The target is a DUF669 domain-containing protein: MITKPTGYDEAAAYTGESMQLPAGLYICAIKQVSETQTSNGRPQIAILFDVAEGEHKGFYQAQFDASKRMNGDKAKWKGVHKQIMDGTSLPFFKGLMTSIEKSNQGYQFPWGKEGNEKTLVGKKFGAVMGREQFSTDDGRKAFATKIFQIRSIDGLKDATVPEDKLLEESADKPQPQASTSYGPADSDGFMQVPDGIDEELPFM

The starting binder is a nanobody, numbered sequentially along its chain: QVQLQESGGGLVQPGGSLRLSCAASGTSSSLYLSGWYRQAPGKERELVASIDFNGKTTYAESVEGRFTISRDNVKNTLYLQMNSLKPEDTAMYYCRDYFDGSWGQGTQVTVSS

Structure prediction before any mutation:
Amino acid sequence: MITKPTGYDEAAAYTGESMQLPAGLYICAIKQVSETQTSNGRPQIAILFDVAEGEHKGFYQAQFDASKRMNGDKAKWKGVHKQIMDGTSLPFFKGLMTSIEKSNQGYQFPWGKEGNEKTLVGKKFGAVMGREQFSTDDGRKAFATKIFQIRSIDGLKDATVPEDKLLEESADKPQPQASTSYGPADSDGFMQVPDGIDEELPFM
Amino acid sequence: QVQLQESGGGLVQPGGSLRLSCAASGTSSSLYLSGWYRQAPGKERELVASIDFNGKTTYAESVEGRFTISRDNVKNTLYLQMNSLKPEDTAMYYCRDYFDGSWGQGTQVTVSS
């Protein structure tokens, strides 16, 4: 009889494959918030997060710990959401802040106070996460798991796991149509595709 | 982007001590997840020590018991106290912020009689 060792559930699995979070609906918690800028100087916040509950609790911590053990001069925290705060992105920023306030009873963001981004640390939110295809530097196609929508935790009840987002038409795939990209938004979440994708290209 | 500047390197005899500093600027609270790396000539850069969001530290086996990482969140500064230095510790030492993957320019540590 083989028994489960102490610490087994918290241990990283070394399989030789990259760790990747499956597409899904996740309750996440904010670990760190930093004020940043896009390459074009637009005001932005970066939210470092991890999965807070469920089967994949602590996924990004485990991934990060594993990356440090595997000769990790490239180790980096990969649970990151970047949010531009002005211009055409303002509805998405408001959606983020509204989702956080709805997810944390009694919390209201203290606008106009110095260091107020720090009040977000430890707050929870709902993440609709999907897989997006990209080209690697050597021409291979791969997927990255990223946030497709931010919702309140309660708003996850009405969400579904998104389909993979493919790069380009191939012989076997239809070419995307632009007919419905920005229809009426769900009050519990917004897609960050127009601004977030441009600023999060693999080179940048 | 976090900008990182290391200091405190130098020439020291075996058995001596040095304290490295890494000052962060450009964003607030950027060193909550950070570490020290080193690179000797002809070798790959290796992790020396790291510190996480909660202050939990990790160390390479080669430096455990001799080196201490710490952080001052008020000054946005990361430290590496290096005691009982050996010739094998000779390397360029780099600070890293794990948030955006930034590196400092490095500070040279040379342990030689």

The site spans target strands that include K31 to Q37 and A46 to L48, a loop from G72 to W77, and the helical residues F64, K68 and E117. The binder's CDR1 lies near Q32 and T36, its CDR2 reaches K31 and K68, and its CDR3 bridges the strands and the loop. All structures and outcomes here are computed, and none is measured in the laboratory.

## Round 1: position 100

Were the binder to take on D to F at position 100, in CDR3, the predicted result would be improved binding. The aspartate only grazes target K76, whereas the phenyl ring rests against target S34. CDR1 also gains hydrogen bonds to target S34 and E35, although binder R96 loses contact with target K74. The ring may help seat the binder along this strand, and the variant becomes the current lead.

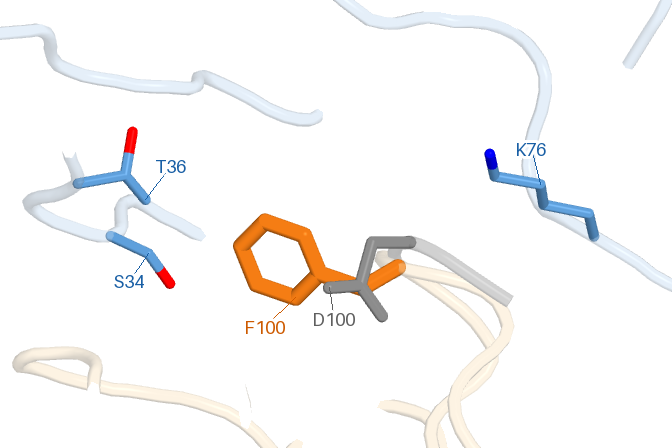
D to F at position 100, with the old side chain gray, the new one orange, and target S34, T36 and K76 blue. Here and below, any dashes link polar atoms that lie close in one sampled model; the text counts only contacts that most of the models share.

## Round 2: position 53

Once F to L at position 53 is made, the binder is expected to grip far more loosely than the current lead. In CDR2, F53 lies against target K31, Q32, L48 and W77. Leucine yields no reliable bound structure, suggesting that hydrophobicity alone cannot replace a broad, flat ring.

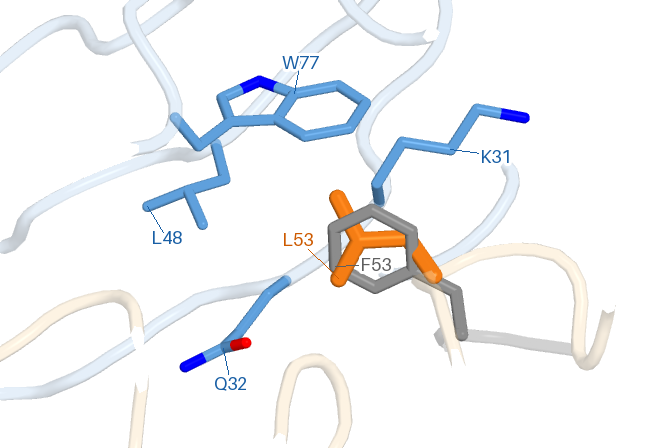
F to L at position 53, beside target K31, Q32, L48 and W77.

## Round 3: position 27

With T to A at position 27, predicted affinity improves. This CDR1 threonine hydrogen-bonds to the backbone of target E35, while alanine only brushes target S34, E35 and T36. The contacts do not explain the gain. A27 joins F100 in the current lead.

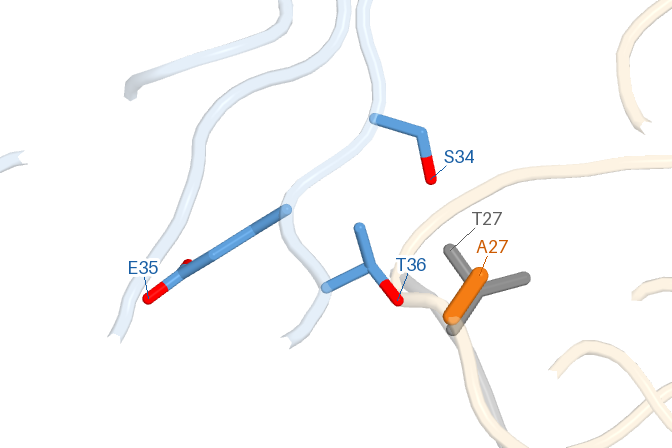
T to A at position 27, beside target S34, E35 and T36.

## Round 4: position 53

Were the binder to adopt F to P at position 53, a large loss of binding would be predicted. The ring's contacts with target K31, L48 and W77 give way to an uncertain complex. Proline lacks the aromatic surface and may also distort CDR2.

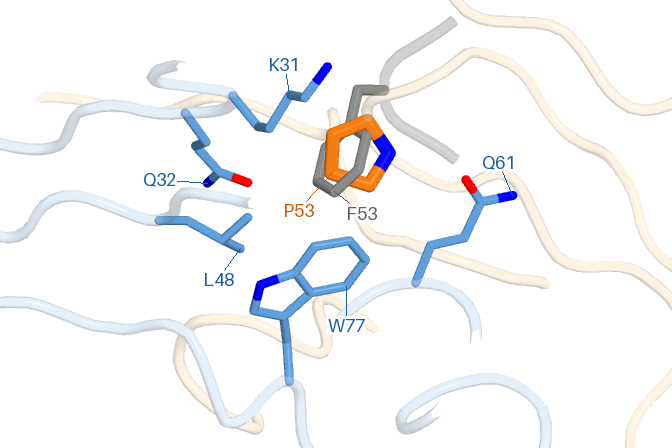
F to P at position 53, beside target K31, Q32, L48 and W77.

## Round 5: position 53

After F to W at position 53, the modelled grip is about as tight as the current lead's. Tryptophan covers the same target residues, K31, L48 and W77. An aromatic face seems to be what matters, with extra size adding nothing, so F53 stays.

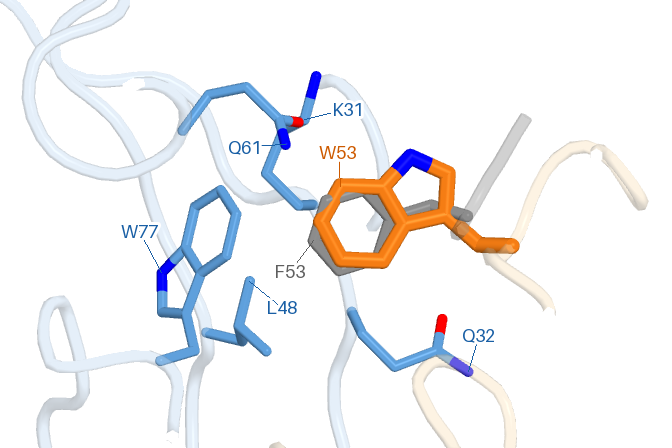
W replacing F at position 53, with target K31, L48 and W77.

## Round 6: position 26

For G to T at position 26, predicted affinity falls sharply. The CDR1 glycine's backbone hydrogen-bonds to target T36, but threonine holds no lasting contact. Binder S28 and S29 lose bonds to target E35, E117 and S34, despite a new one from binder S30 to target Q32. The loop probably needs a conformation that glycine permits and a branched residue resists.

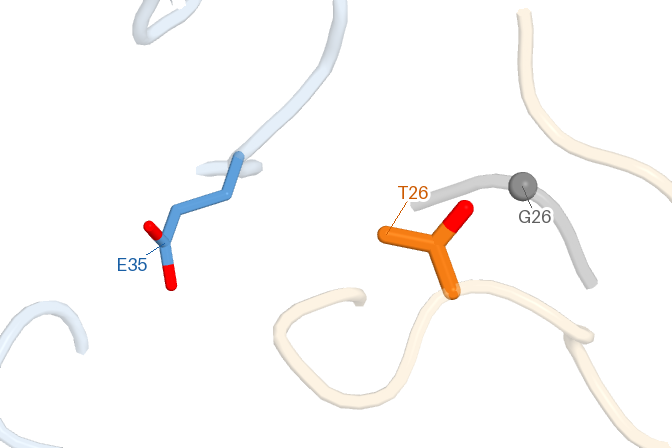
G to T at position 26, near target E35.

## Round 7: position 96

Making R to K at position 96, at the base of CDR3, would greatly weaken predicted binding. Arginine hydrogen-bonds to the backbone of target A75, whereas lysine bonds to that of target D73. Binder N73 gains a bond to target K118, but CDR1 loses bonds to T36 and E35, and binder Y98 leaves A75. Since the charge is unchanged, arginine's reach and geometry likely matter.

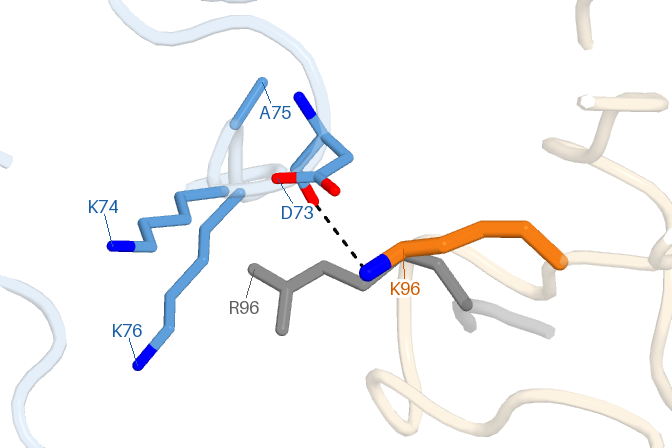
R to K at position 96, beside target D73 to K76.

## Round 8: position 99

Once F to L at position 99 is made, the expected grip is much looser. This CDR3 ring nestles among target Q32, A46, I47, L48 and V80, while leucine reaches only L48. The smaller side chain apparently underfills a largely hydrophobic patch.

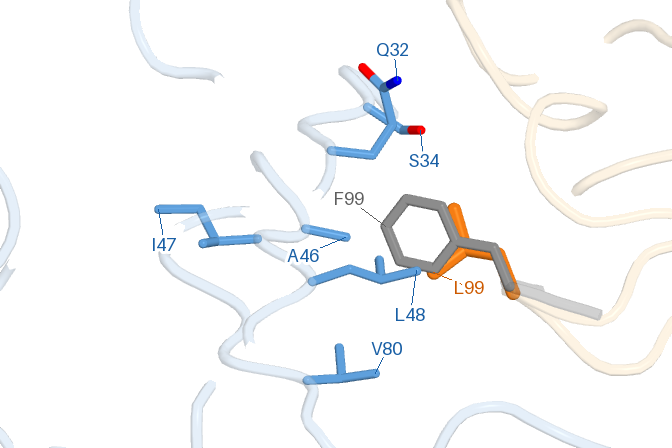
F to L at position 99, among target Q32, A46, I47, L48 and V80.

## Round 9: position 32

With Y to E at position 32, in CDR1, computed affinity improves. Both side chains lean on target Q32, but binder S29 now rests against target S34, and the backbone of binder F99 bonds to target K76. Removing the bulky ring may let these neighbours settle. E32 is carried into the current lead.

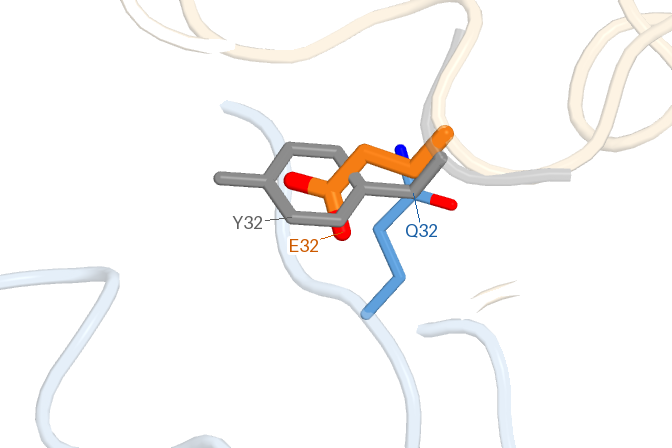
Y to E at position 32, beside target Q32.

## Round 10: position 99

Were the binder to take on F to Y at position 99, predicted binding would drop steeply. Tyrosine keeps contact with target A46, L48 and V80 but loses Q32, I47 and the backbone bond to K76. CDR1 also sheds hydrogen bonds, though binder R96 gains one to target D73. The added hydroxyl probably fits poorly in this nonpolar space.

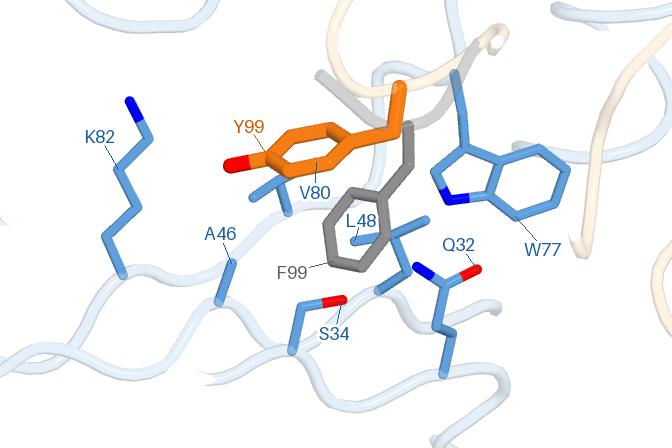
F to Y at position 99, among target Q32, A46, L48 and V80.

## Round 11: position 96

After R to F at position 96, the binder is predicted to hold far more loosely. Phenylalanine cannot donate arginine's hydrogen bond and merely skims target A75. Binder S29, F99 and F100 lose contacts too, suggesting that arginine helps position the wider interface.

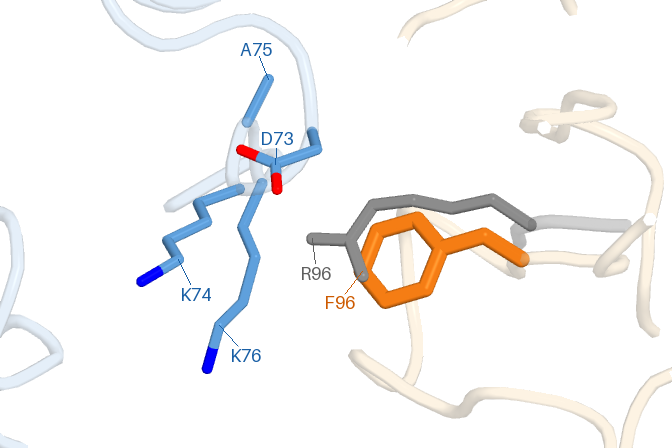
R to F at position 96, beside target D73 to K76.

## Round 12: position 100

Restoring the original residue, F to D at position 100, greatly lowers predicted affinity. Packing on target S34 and A46 is replaced by a glancing contact with K76, and the binder shifts. Its R96 gains contacts with target D73 and K74, while CDR1 loses bonds to Q32, S34 and T36. This supports the idea that the ring seats the binder on the strand.

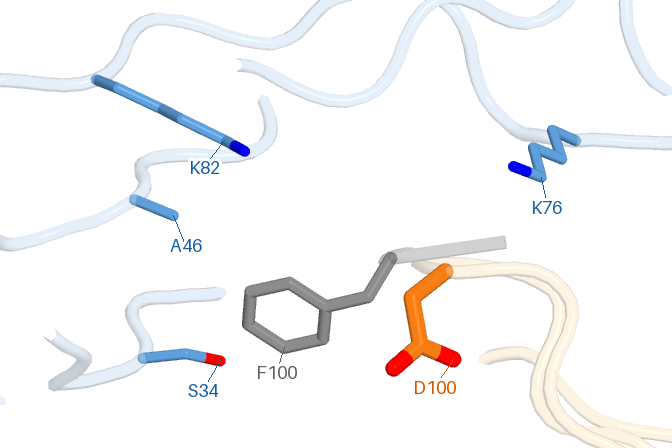
F to D at position 100, near target S34, A46 and K76.

## Round 13: position 98

Were Y to P at position 98 introduced, the predicted loss of binding would be large. In CDR3, Y98 rests on target F64 and A75 and pairs backbone to backbone with W77. Proline gives no dependable complex. It lacks both the aromatic ring and an amide hydrogen, and either absence could be responsible.

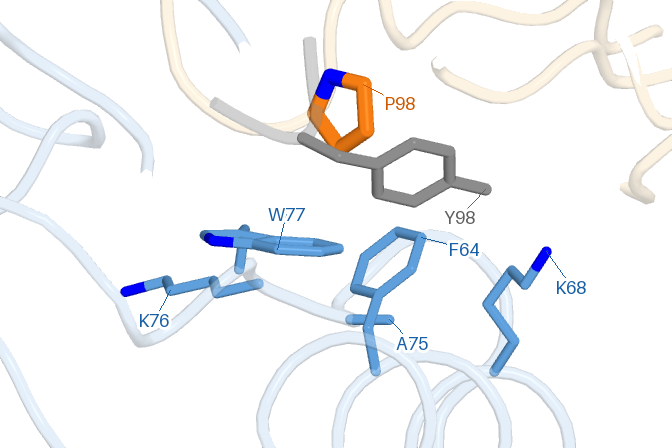
Y to P at position 98, beside target F64, A75 and W77.

## Round 14: position 100

Once F to W at position 100 is made, the modelled grip is looser than the current lead's. Tryptophan keeps target S34 and A46 and adds T36, but binder F99 loses its contact with target I47 and its bond to K76. The larger ring seems to gain surface at its neighbour's expense.

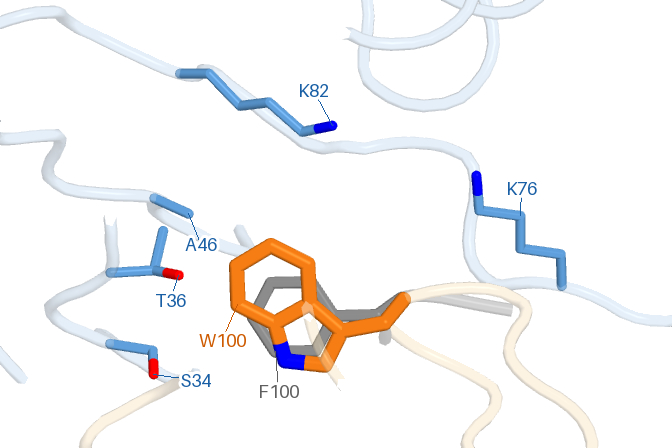
F to W at position 100, beside target S34, T36 and A46.

## Round 15: position 29

For S to K at position 29, predicted affinity is much worse. This CDR1 serine hydrogen-bonds to target Q32 and S34 and sits snugly against S34, whereas lysine hardly reaches Q32. Binder G26 and S28 also lose bonds to the strand, despite new contacts from binder R96 and F99. A long side chain probably prevents the loop's close approach.

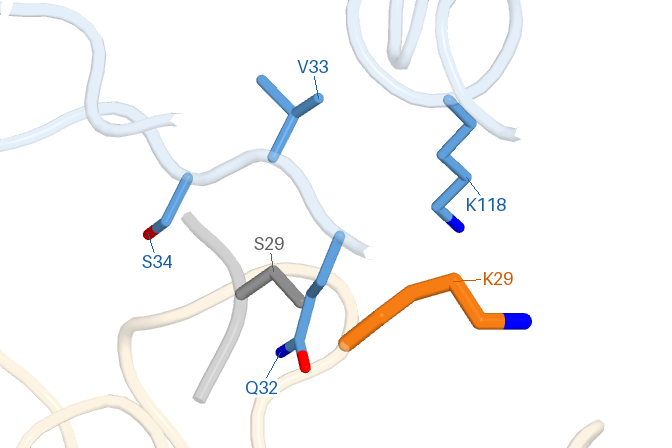
S to K at position 29, beside target Q32, V33 and S34.

## Round 16: position 32

Were the binder to adopt E to L at position 32, predicted binding would be about unchanged. Leucine rests on target Q32 just as glutamate does, so the gain in round 9 probably owes more to losing tyrosine than to adding charge. E32 stays.

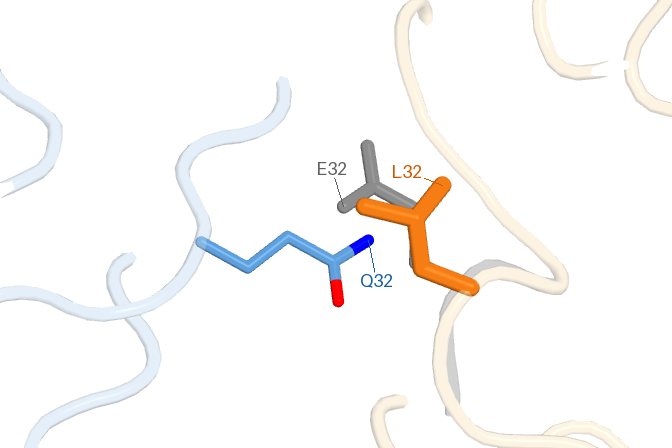
E to L at position 32, beside target Q32.

## The design and its target

The best design combines T to A at position 27, Y to E at position 32 and D to F at position 100. It has a confidently modelled interface and is predicted to bind far better than the start.

Its sequence is: QVQLQESGGGLVQPGGSLRLSCAASGASSSLELSGWYRQAPGKERELVASIDFNGKTTYAESVEGRFTISRDNVKNTLYLQMNSLKPEDTAMYYCRDYFFGSWGQGTQVTVSS

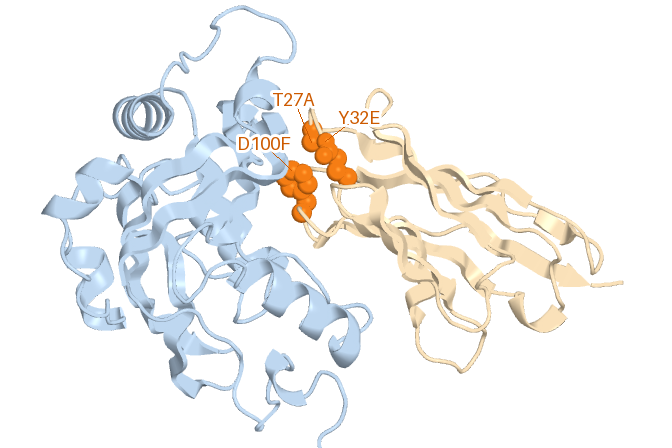
The final complex, with the target pale blue, the binder pale orange and the mutated side chains as orange spheres.

The predictions favor aromatic side chains matched to their surroundings. Binder position 53 takes F or W against target K31, L48 and W77. Position 99 prefers F over L or Y on the patch around target A46, L48 and V80, and position 100 prefers F over D or W beside target S34. Along the target loop, the predictions favor R96 bonding to the A75 backbone and Y98 pairing with W77. Binder L33, Y37, R45, S50 and W103 also make contacts but remain untested.

In CDR1, small residues are favored, with G26, A27, S28 and S29 letting the loop lie close and hydrogen-bond along target Q32 to T36. Position 32 does better with E or L than with Y. The changes to avoid are added bulk at 26 or 29, proline at 53 or 98, and seemingly conservative swaps such as leucine at 53 or 99 and lysine at 96.